Side-chain swaps in a minibinder against a GNAT family N-acetyltransferase

The target was a GNAT family N-acetyltransferase from Colwelliaceae, possibly a single domain of the full protein. Its site centred on an acidic helix and the loop that follows it, and the binder was an 81-residue miniprotein. All structures were computed, and every effect on binding reported here rests on a calculated interface score rather than an experiment.

Target sequence: MAQSIDSERFILKELTPKDASLVYLSWLNNQDTAKYIEHCQQELTELADYIEINYQNPNCLFLGIFTQEQKLHIGNIKYESMNNHPTVATMGILIGDTNWHGKGVAGEVLQASFPLVRENLKANVINLGVEKSNIPAIKAYEKVGFKVKTNGYYQFDDDAIEMIITI

Starting binder: MRDEPVDMSPEDFEEFLRVVRELARLNPNYRVVVEGDRIIVYVRGKPYPVVVRGVGSEEGRRLLRVFRELLRMAERQARQR

The two are predicted to dock like this:
């Protein structure tokens, strides 16, 4: 059964293949959604498979971010257990709906997701990589409680830093 | 609590069983129970998916494709340990 948890403005729900959509696909491809419909059937199949793979992977927690009122799918947040550090979950986030950029979504959904991360991945640390130049993102993560880690769990690219939080 | 059981051809059913048994050997978060014409795969301890031997379906072919990929991923992870 797909798990979910609420935040103030959103529902975080495990994605299932039924959530493969042309809108979600458009975030991945930066393409005009209307033209995309005519030739994207194979890509929709591949997206559904990708979602199912992550859903059936016990080392992965792949959550869709949905608005409370209209149940509009606006982005995803994904956690993956690290192979060499199984109690560390690596976070990735995509806010695909640009109308929601700059509105504090990442911080809100991060905090709301922590109980699911602990329960489903048995994780006590979340890490992420962020570009050094992305000061707004770094500050948003610091507000949540993340701290920069220089000898952390993963060596990111030279232009990125690792941030971690104990949950 | 998942969608309806997934119908697989006899050939796909047998291959699926082989795949998920190997997955469970490599990753203890998978567990497999066979009940006659049904295979129940527990992922993180939850009974999902459920597969039945039947005539076959597109969903069955897709699910087998997905679980073959999961097996390849688990095999790569096992080599890295």
């Amino acid at each position: 059964m797909a798990q979910s948890i609420d935040s103030e403005r959103f529902i975080l729900k495990e994605l299932t293949p039924k959530d493969a959509s042309l809108v979600y696909l458009s975030w991945l491809n930066n393409q005009d959604t209307a033209k995309y419909i005519e030739h994207c059937q194979q890509e929709l199949t591949e997206l559904a498979d990708y979602i199912e793979i992550n859903y059936q992977n016990p080392n992965c927690l792949f959550l869709g971010i949905f608005t409370q009122e209209q149940k509009l799918h606006i982005g995803n947040i994904k956690y993956e257990s690290m192979n060499n550090h199984p109690t560390v979950a690596t976070m990735g986030i995509l806010i695909g709906d640009t109308n929601w950029h700059g509105k504090g979504v990442a911080g809100e959904v991060l905090q709301a997701s922590f109980p699911l991360v602990r329960e489903n991945l048995k994780a006590n640390v979340i890490n992420l990589g962020v570009e050094k130049s992305n000061i707004p993102a770094i500050k948003a993560y610091e507000k949540v409680g993340f701290k920069v880690k220089t000898n952390g769990y993963y060596q990111f690219d030279d232009d990125a830093i690792e941030m971690i939080i104990t949950i | 609590m998942r969608d309806e059981p997934v119908d697989m051809s006899p050939e796909d059913f047998e291959e699926f069983l082989r795949v998920v048994r190997e997955l469970a050997r490599l990753n203890p978060n998978y567990r497999v129970v066979v009940e006659g014409d049904r295979i129940i795969v527990y992922v993180r301890g939850k009974p999902y998916p459920v597969v039945v031997r039947g005539v076959g379906s597109e969903e069955g072919r897709r699910l087998l494709r997905v679980f073959r990929e999961l097996l390849r991923m688990a095999e790569r992870q096992a080599r890295q340990r």

The target helix presented D49, E52, I53, Y55 and Q56, and the loop presented N57 and P58. The binder's second helix lay against this surface, with R62 and R65 meeting the acids and V66, F67 and L70 packing alongside. Binder Y30, V43 and R44 gathered around target P58, while the binder's C-terminal end reached target N83. Each mutant was built on, and compared with, the current lead, initially the starting design.

1. The swaps N29F and M73L together were predicted to impair binding. Binder F29 rested on target P58 as the asparagine had, but L73 only grazed target I53, against which the methionine had packed. Binder K46 gained a salt bridge to target E14, while binder Y48 lost its hydrogen bond to target E52 and binder V66 left target D49. Weaker packing may have contributed, though neither swap was isolated. Both were discarded.

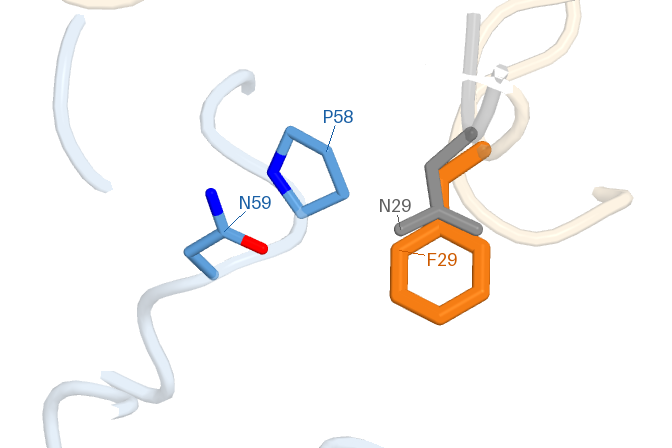
N29F near target P58 and N59, with the old side chain in gray, the new one in orange and target residues in blue. Each close-up shows one of several predicted models, with close polar atoms joined by dashes; the text counts only contacts that most of the models share.

2. Combining M1F with D3Q left the score essentially unchanged. The binder's first residue, in a loop, exchanged packing on the target's own M1 for a glancing contact with target Y55, and position 3 made no steady contact in either form. Binder R2 lost its salt bridge to target E52, suggesting that the N-terminus contributed little. The current lead stood.

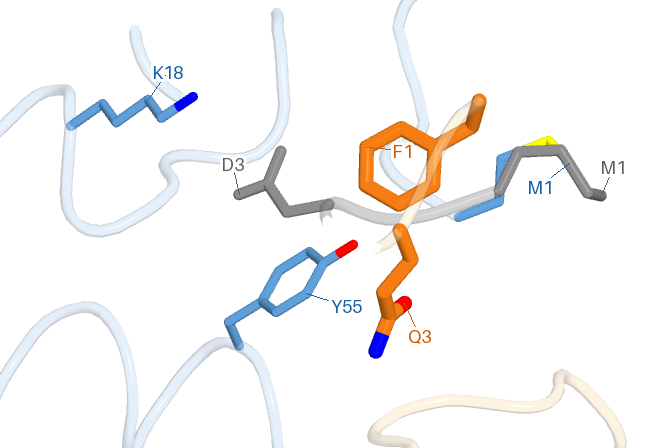
M1F and D3Q with target M1, K18 and Y55.

3. The K46R mutant was far inferior by the score. In the binder's fourth strand, K46 had only brushed target Q3 and N120, and with arginine the complex could not be modelled reliably. Those slight contacts did not explain so large a response to a swap that preserved charge. It was not kept.

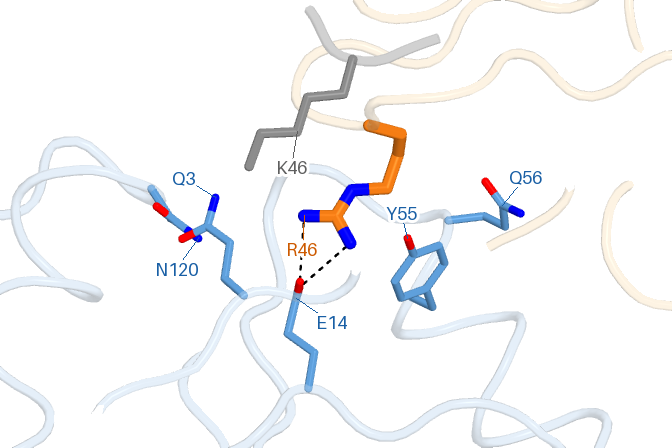
K46R with target Q3, E14, Y55, Q56 and N120.

4. Predicted binding was impaired by L63V, in the binder's second helix. Leucine had packed against target E52, whereas the shorter valine made no steady contact. Binder R2 also lost its salt bridge to that glutamate, although binder K46 gained one to target E14. Valine branches close to the backbone and is less suited to helices, which may have mattered here. The swap was dropped.

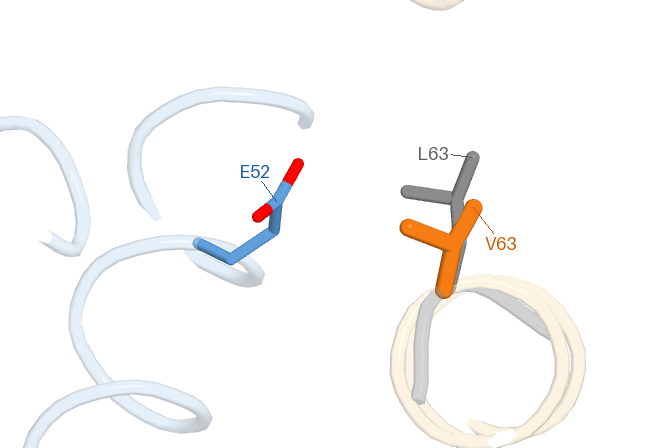
L63V beside target E52.

5. R62Y also proved inferior by the score. The binder's helical arginine had packed on target D49 and formed a salt bridge with target E52. Tyrosine packed on E52 and hydrogen-bonded to the backbone of target A48, while binder V66 left D49 and the contact between the two chains' M1 residues disappeared. A neutral ring was probably a poor substitute for positive charge beside these acids, and R62 remained.

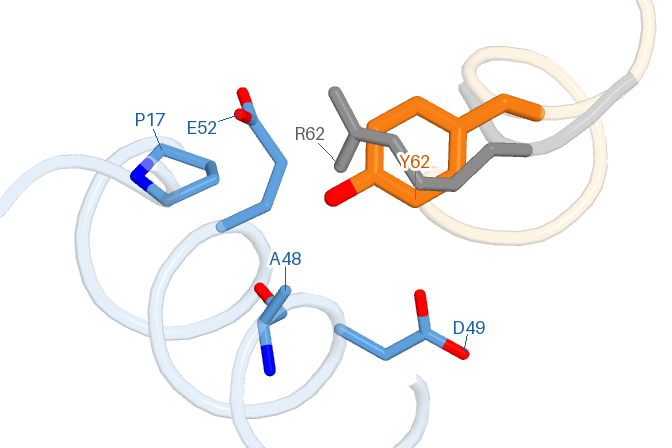
R62Y with target P17, A48, D49 and E52.

6. The pair D3G and R44H was predicted to impair binding. Binder position 3 again had no steady partner. Binder R44 had reached from its loop to form a salt bridge with target E14 and hydrogen bonds to the backbone of target P58 and C60; histidine retained only the packing on P58. Binder R81 gained packing on target N83, but binder R2, Y48 and V66 lost contacts with the target helix. The shorter, largely neutral histidine was the likelier cause, although it was not tested alone. Neither swap was retained.

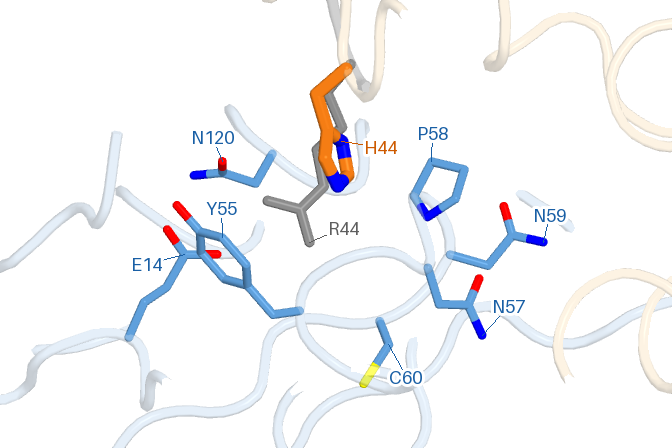
R44H with target E14, Y55, N57, P58, N59, C60 and N120.

7. The mutant carrying N27D and V66I was superior by the score. Binder N27, in a loop, had scarcely reached target P58 and N59, whereas aspartate, a good acceptor, hydrogen-bonded to N59. Binder I66 packed on target D49, E52 and I53 as valine had, its extra carbon perhaps filling the space better. Binder R44 also gained packing on target N120, and binder K46 a salt bridge to target E14. The credit could not be divided, and both swaps entered the current lead.

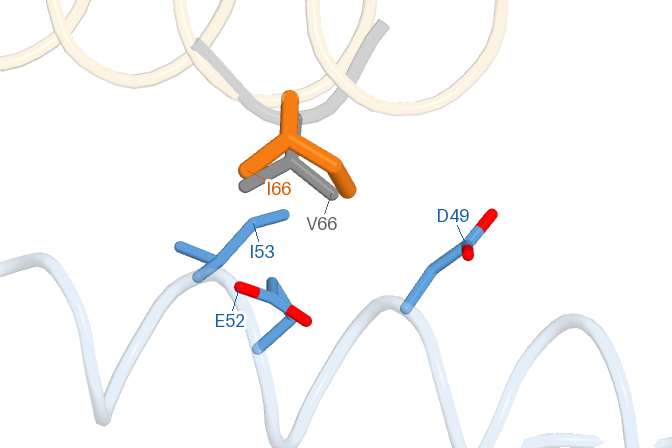
V66I with target D49, E52 and I53.

8. Q77N made no appreciable difference to predicted binding. Late in the binder's second helix, glutamine had packed on target N83 and shared a backbone hydrogen bond with it. The shorter asparagine kept only the packing, so that bond appeared to matter little. The current lead retained Q77.

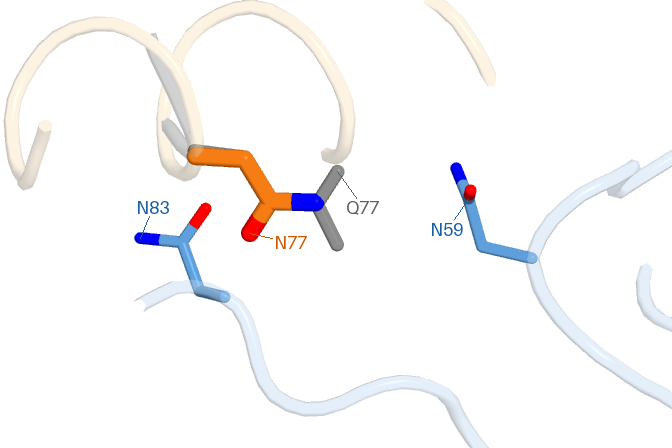
Q77N near target N59 and N83.

9. K46R, now made on the lead containing D27 and I66, was predicted to improve binding. Arginine preserved the lysine's salt bridge to target E14, packed on target M1 and Y55, and hydrogen-bonded to both the backbone and side chain of Y55. Binder R44 lost a hydrogen bond to the backbone of target N120. The broad guanidinium group plausibly served several partners at once. Given the result in mutant 3, however, the benefit depended on the background, perhaps because position 46 was by now oriented towards target E14. This mutant became the current lead.

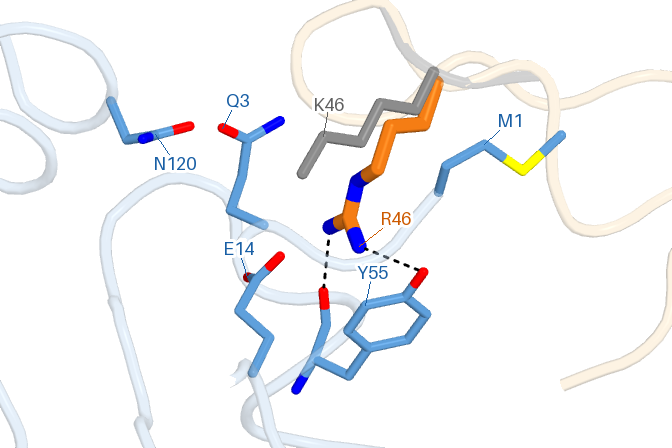
K46R with target M1, Q3, E14, Y55 and N120.

10. L63G together with Q77N was superior by the score. Binder L63 by now only grazed target E52, and glycine made no steady contact, while binder N77 kept both the packing and the backbone hydrogen bond with target N83. Binder N29 gained a hydrogen bond to target N59, and binder Y48 stopped packing on target Y55. Glycine's poor helix propensity argued against that explanation for L63V, and the contacts did not clearly account for the difference. Q77N had been neutral on an earlier lead, but L63G was never isolated. Both swaps were carried forward.

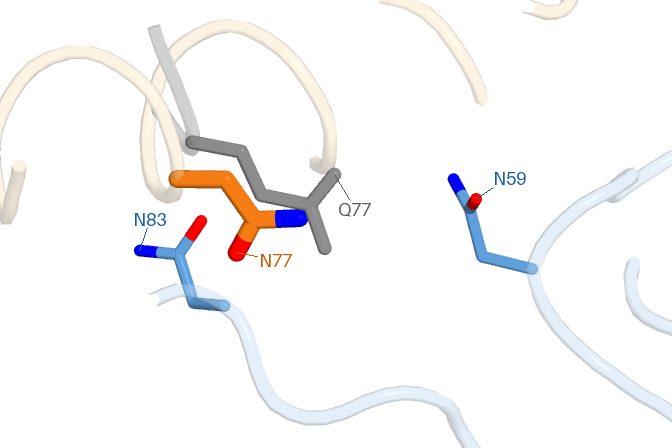
Q77N shown with target N59 and N83.

11. Y30F with I66K was predicted to impair binding severely, and no dependable complex emerged. Binder Y30 had packed on target P58 and hydrogen-bonded to the backbone of target Q56, a bond for which phenylalanine lacks the hydroxyl. Lysine replaced the branched, nonpolar side chain that had lain against target D49, E52 and I53, possibly forcing a charge into a packed position. Either swap could have been responsible, and both were rejected.

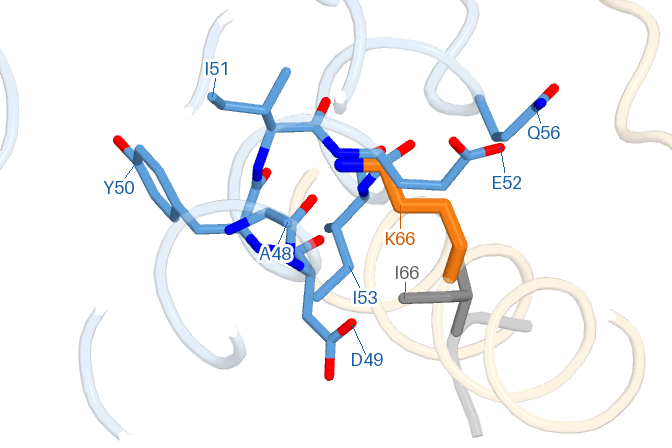
I66K, overlaid on the earlier design's pose, with target A48, D49, Y50, I51, E52, I53 and Q56.

12. By the score, R46Y was greatly inferior, and its placement on the target was uncertain. Binder R46 had joined target E14, M1 and Y55. A rigid, uncharged tyrosine could not reproduce the salt bridge to E14 and may have fitted the space poorly. The arginine stayed.

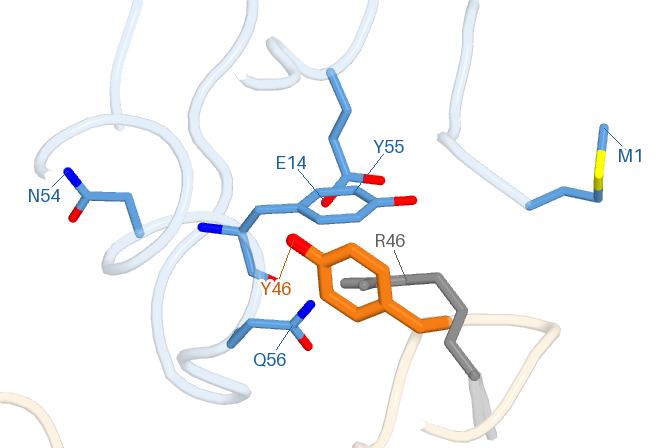
R46Y, overlaid on the earlier design's pose, with target M1, E14, N54, Y55 and Q56.

13. The reversion R46K was predicted to impair binding. Lysine still packed on target Y55 but lost the hydrogen bond to its backbone, the salt bridge to target E14 and the packing on target M1. Binder N29 also lost its hydrogen bond to target N59. In this background, positive charge alone seemed insufficient without arginine's reach and additional donors. The current lead was unchanged.

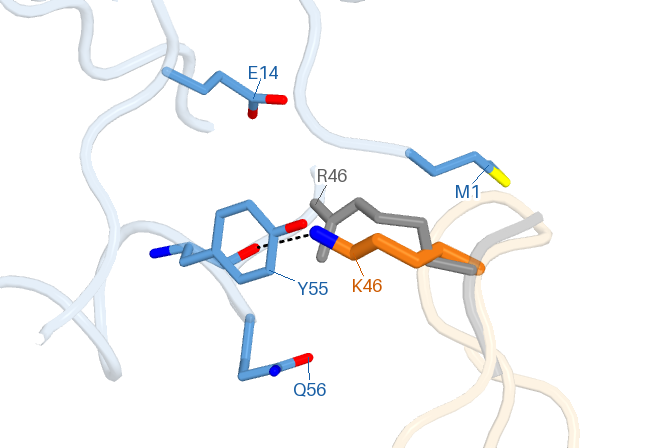
R46K with target M1, E14, Y55 and Q56.

14. The Y30M and L70W mutant was far inferior by the score and gave no trustworthy binding arrangement. Methionine could not supply the hydrogen bond from binder Y30 to the backbone of target Q56. Binder L70 had nestled against target I53, Q56 and N57, where tryptophan may have been too bulky. The two effects could not be separated, and neither swap was kept.

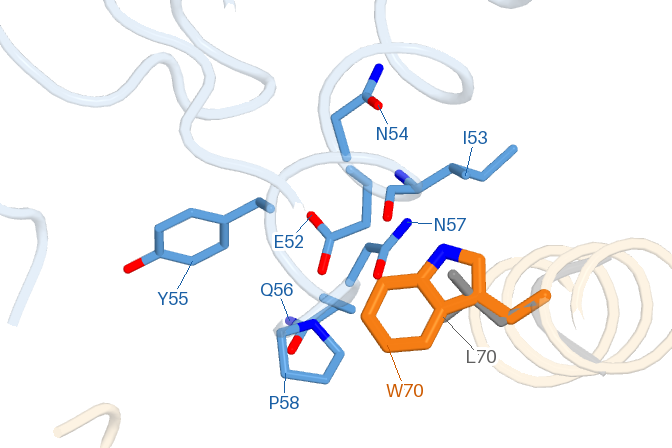
L70W, overlaid on the earlier design's pose, with target E52, I53, N54, Y55, Q56, N57 and P58.

15. A large predicted impairment followed R44Y and R81Y, again without a reliable model of the complex. Binder R44 had engaged target E14, P58, C60 and N120, while the binder's terminal R81 had packed on and hydrogen-bonded to target N83. As with histidine in mutant 6, a ring at position 44 probably could not replace arginine's charge and donors, although R81Y may have shared the blame. Both arginines were retained.

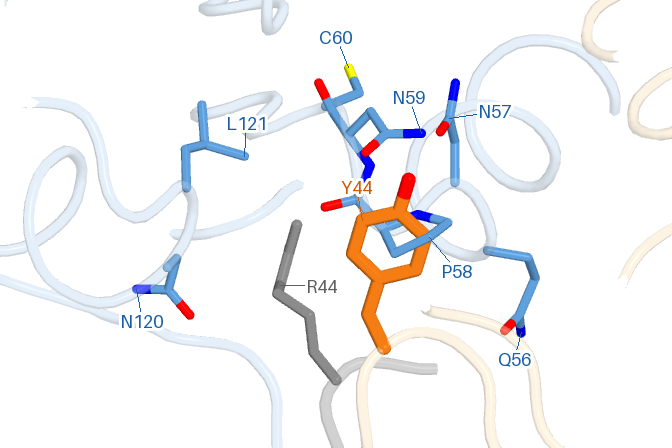
R44Y, overlaid on the earlier design's pose, with target Q56, N57, P58, N59, C60, N120 and L121.

16. F67L alone was predicted to impair binding sharply. The phenylalanine in the binder's second helix had packed on target Q56, with which leucine made no steady contact. Binder Y48 gained packing on Q56, but binder R62 lost a hydrogen bond to the backbone of target A48, and binder I66 left target E52. The large ring may therefore have both covered Q56 and helped seat the helix. The swap was discarded.

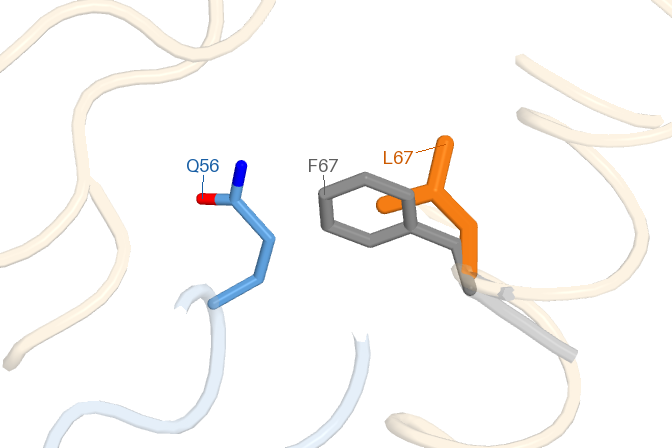
F67L beside target Q56.

17. I66H combined with F67S was markedly inferior by the score, and the binder could not be placed with confidence. Polar side chains replaced the nonpolar pair that had covered target D49, E52, I53 and Q56. Losing the ring at binder position 67 might have sufficed, given mutant 16, so the cost of histidine was unknown. The current lead stood.

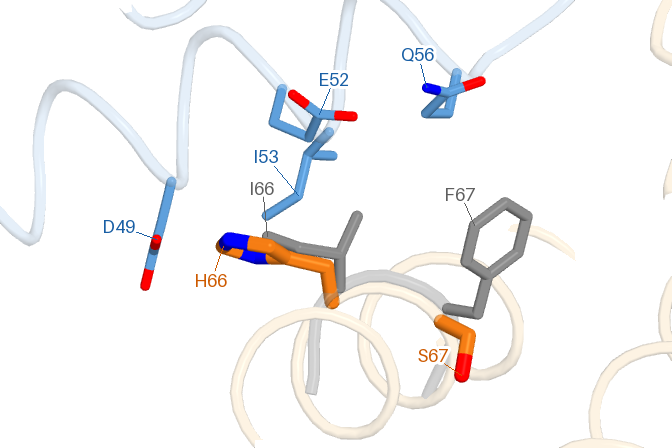
I66H and F67S, overlaid on the earlier design's pose, with target D49, E52, I53 and Q56.

18. Y48F with F67S was likewise predicted to impair binding greatly. In the binder's fourth strand, F48 packed on target Y55 and Q56, where tyrosine had only skimmed target E52 and Q56. Binder S67, however, made no steady contact, and binder V43 also left Q56. Binder R46 moved its backbone hydrogen bond from target Y55 to target M1, binder N29 lost its bond to target N59, and binder Q80 gained one to target N83. The missing ring at position 67 was again the likeliest cause, leaving Y48F unresolved. Neither swap was adopted.

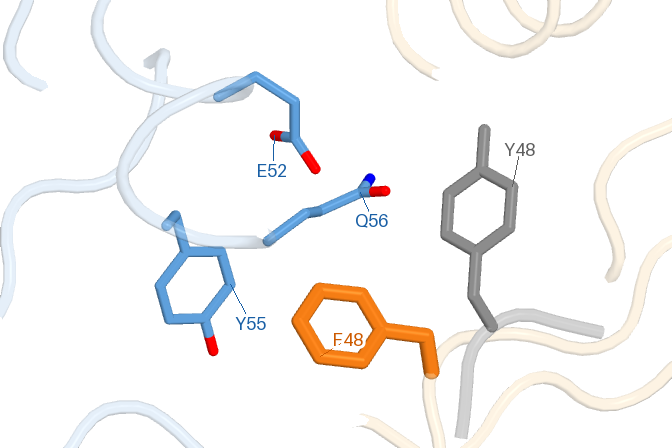
Y48F with target E52, Y55 and Q56.

The best design overall was mutant 10, carrying N27D, K46R, L63G, V66I and Q77N. It was far superior to the start by the score, and its interface was predicted with confidence.

Final binder: MRDEPVDMSPEDFEEFLRVVRELARLDPNYRVVVEGDRIIVYVRGRPYPVVVRGVGSEEGRRGLRIFRELLRMAERNARQR

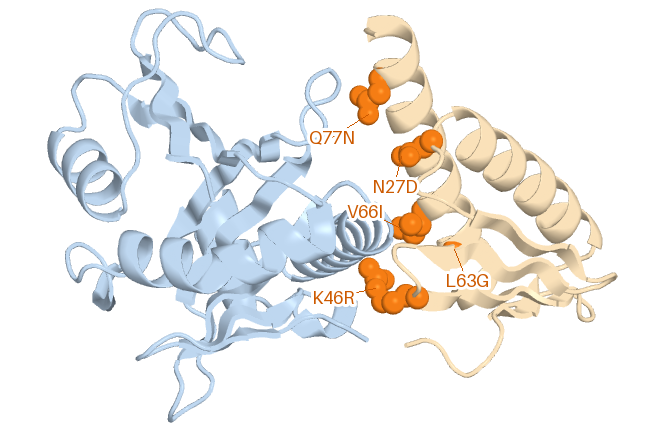
The final complex, with the target in pale blue, the binder in pale orange and side chains that differ from the start as orange spheres.

For this target, the predictions favored nonpolar packing flanked by positive charge. Binder F67, against target Q56, had the clearest support, since every mutant lacking it was far inferior. Binder I66 and L70 covered target I53, and binder Y30 bonded to the backbone of target Q56, although these positions were only varied in pairs. Arginine was favored at binder position 62, facing target D49 and E52, and at 44, linking target E14 to the backbone of P58 and C60. At binder position 46, between target E14 and Y55, arginine was favored only once D27 and I66 were present. Binder D27 and N29 offered polar partners for target N59, whereas the N-terminal residues and position 77 appeared more tolerant.

The predictions argued against a smaller side chain at binder position 67 and against aromatic replacements for the arginines at 44, 46 and 62. More tentatively, they disfavored polar residues at 66, extra bulk at 70 and loss of the hydroxyl at 30.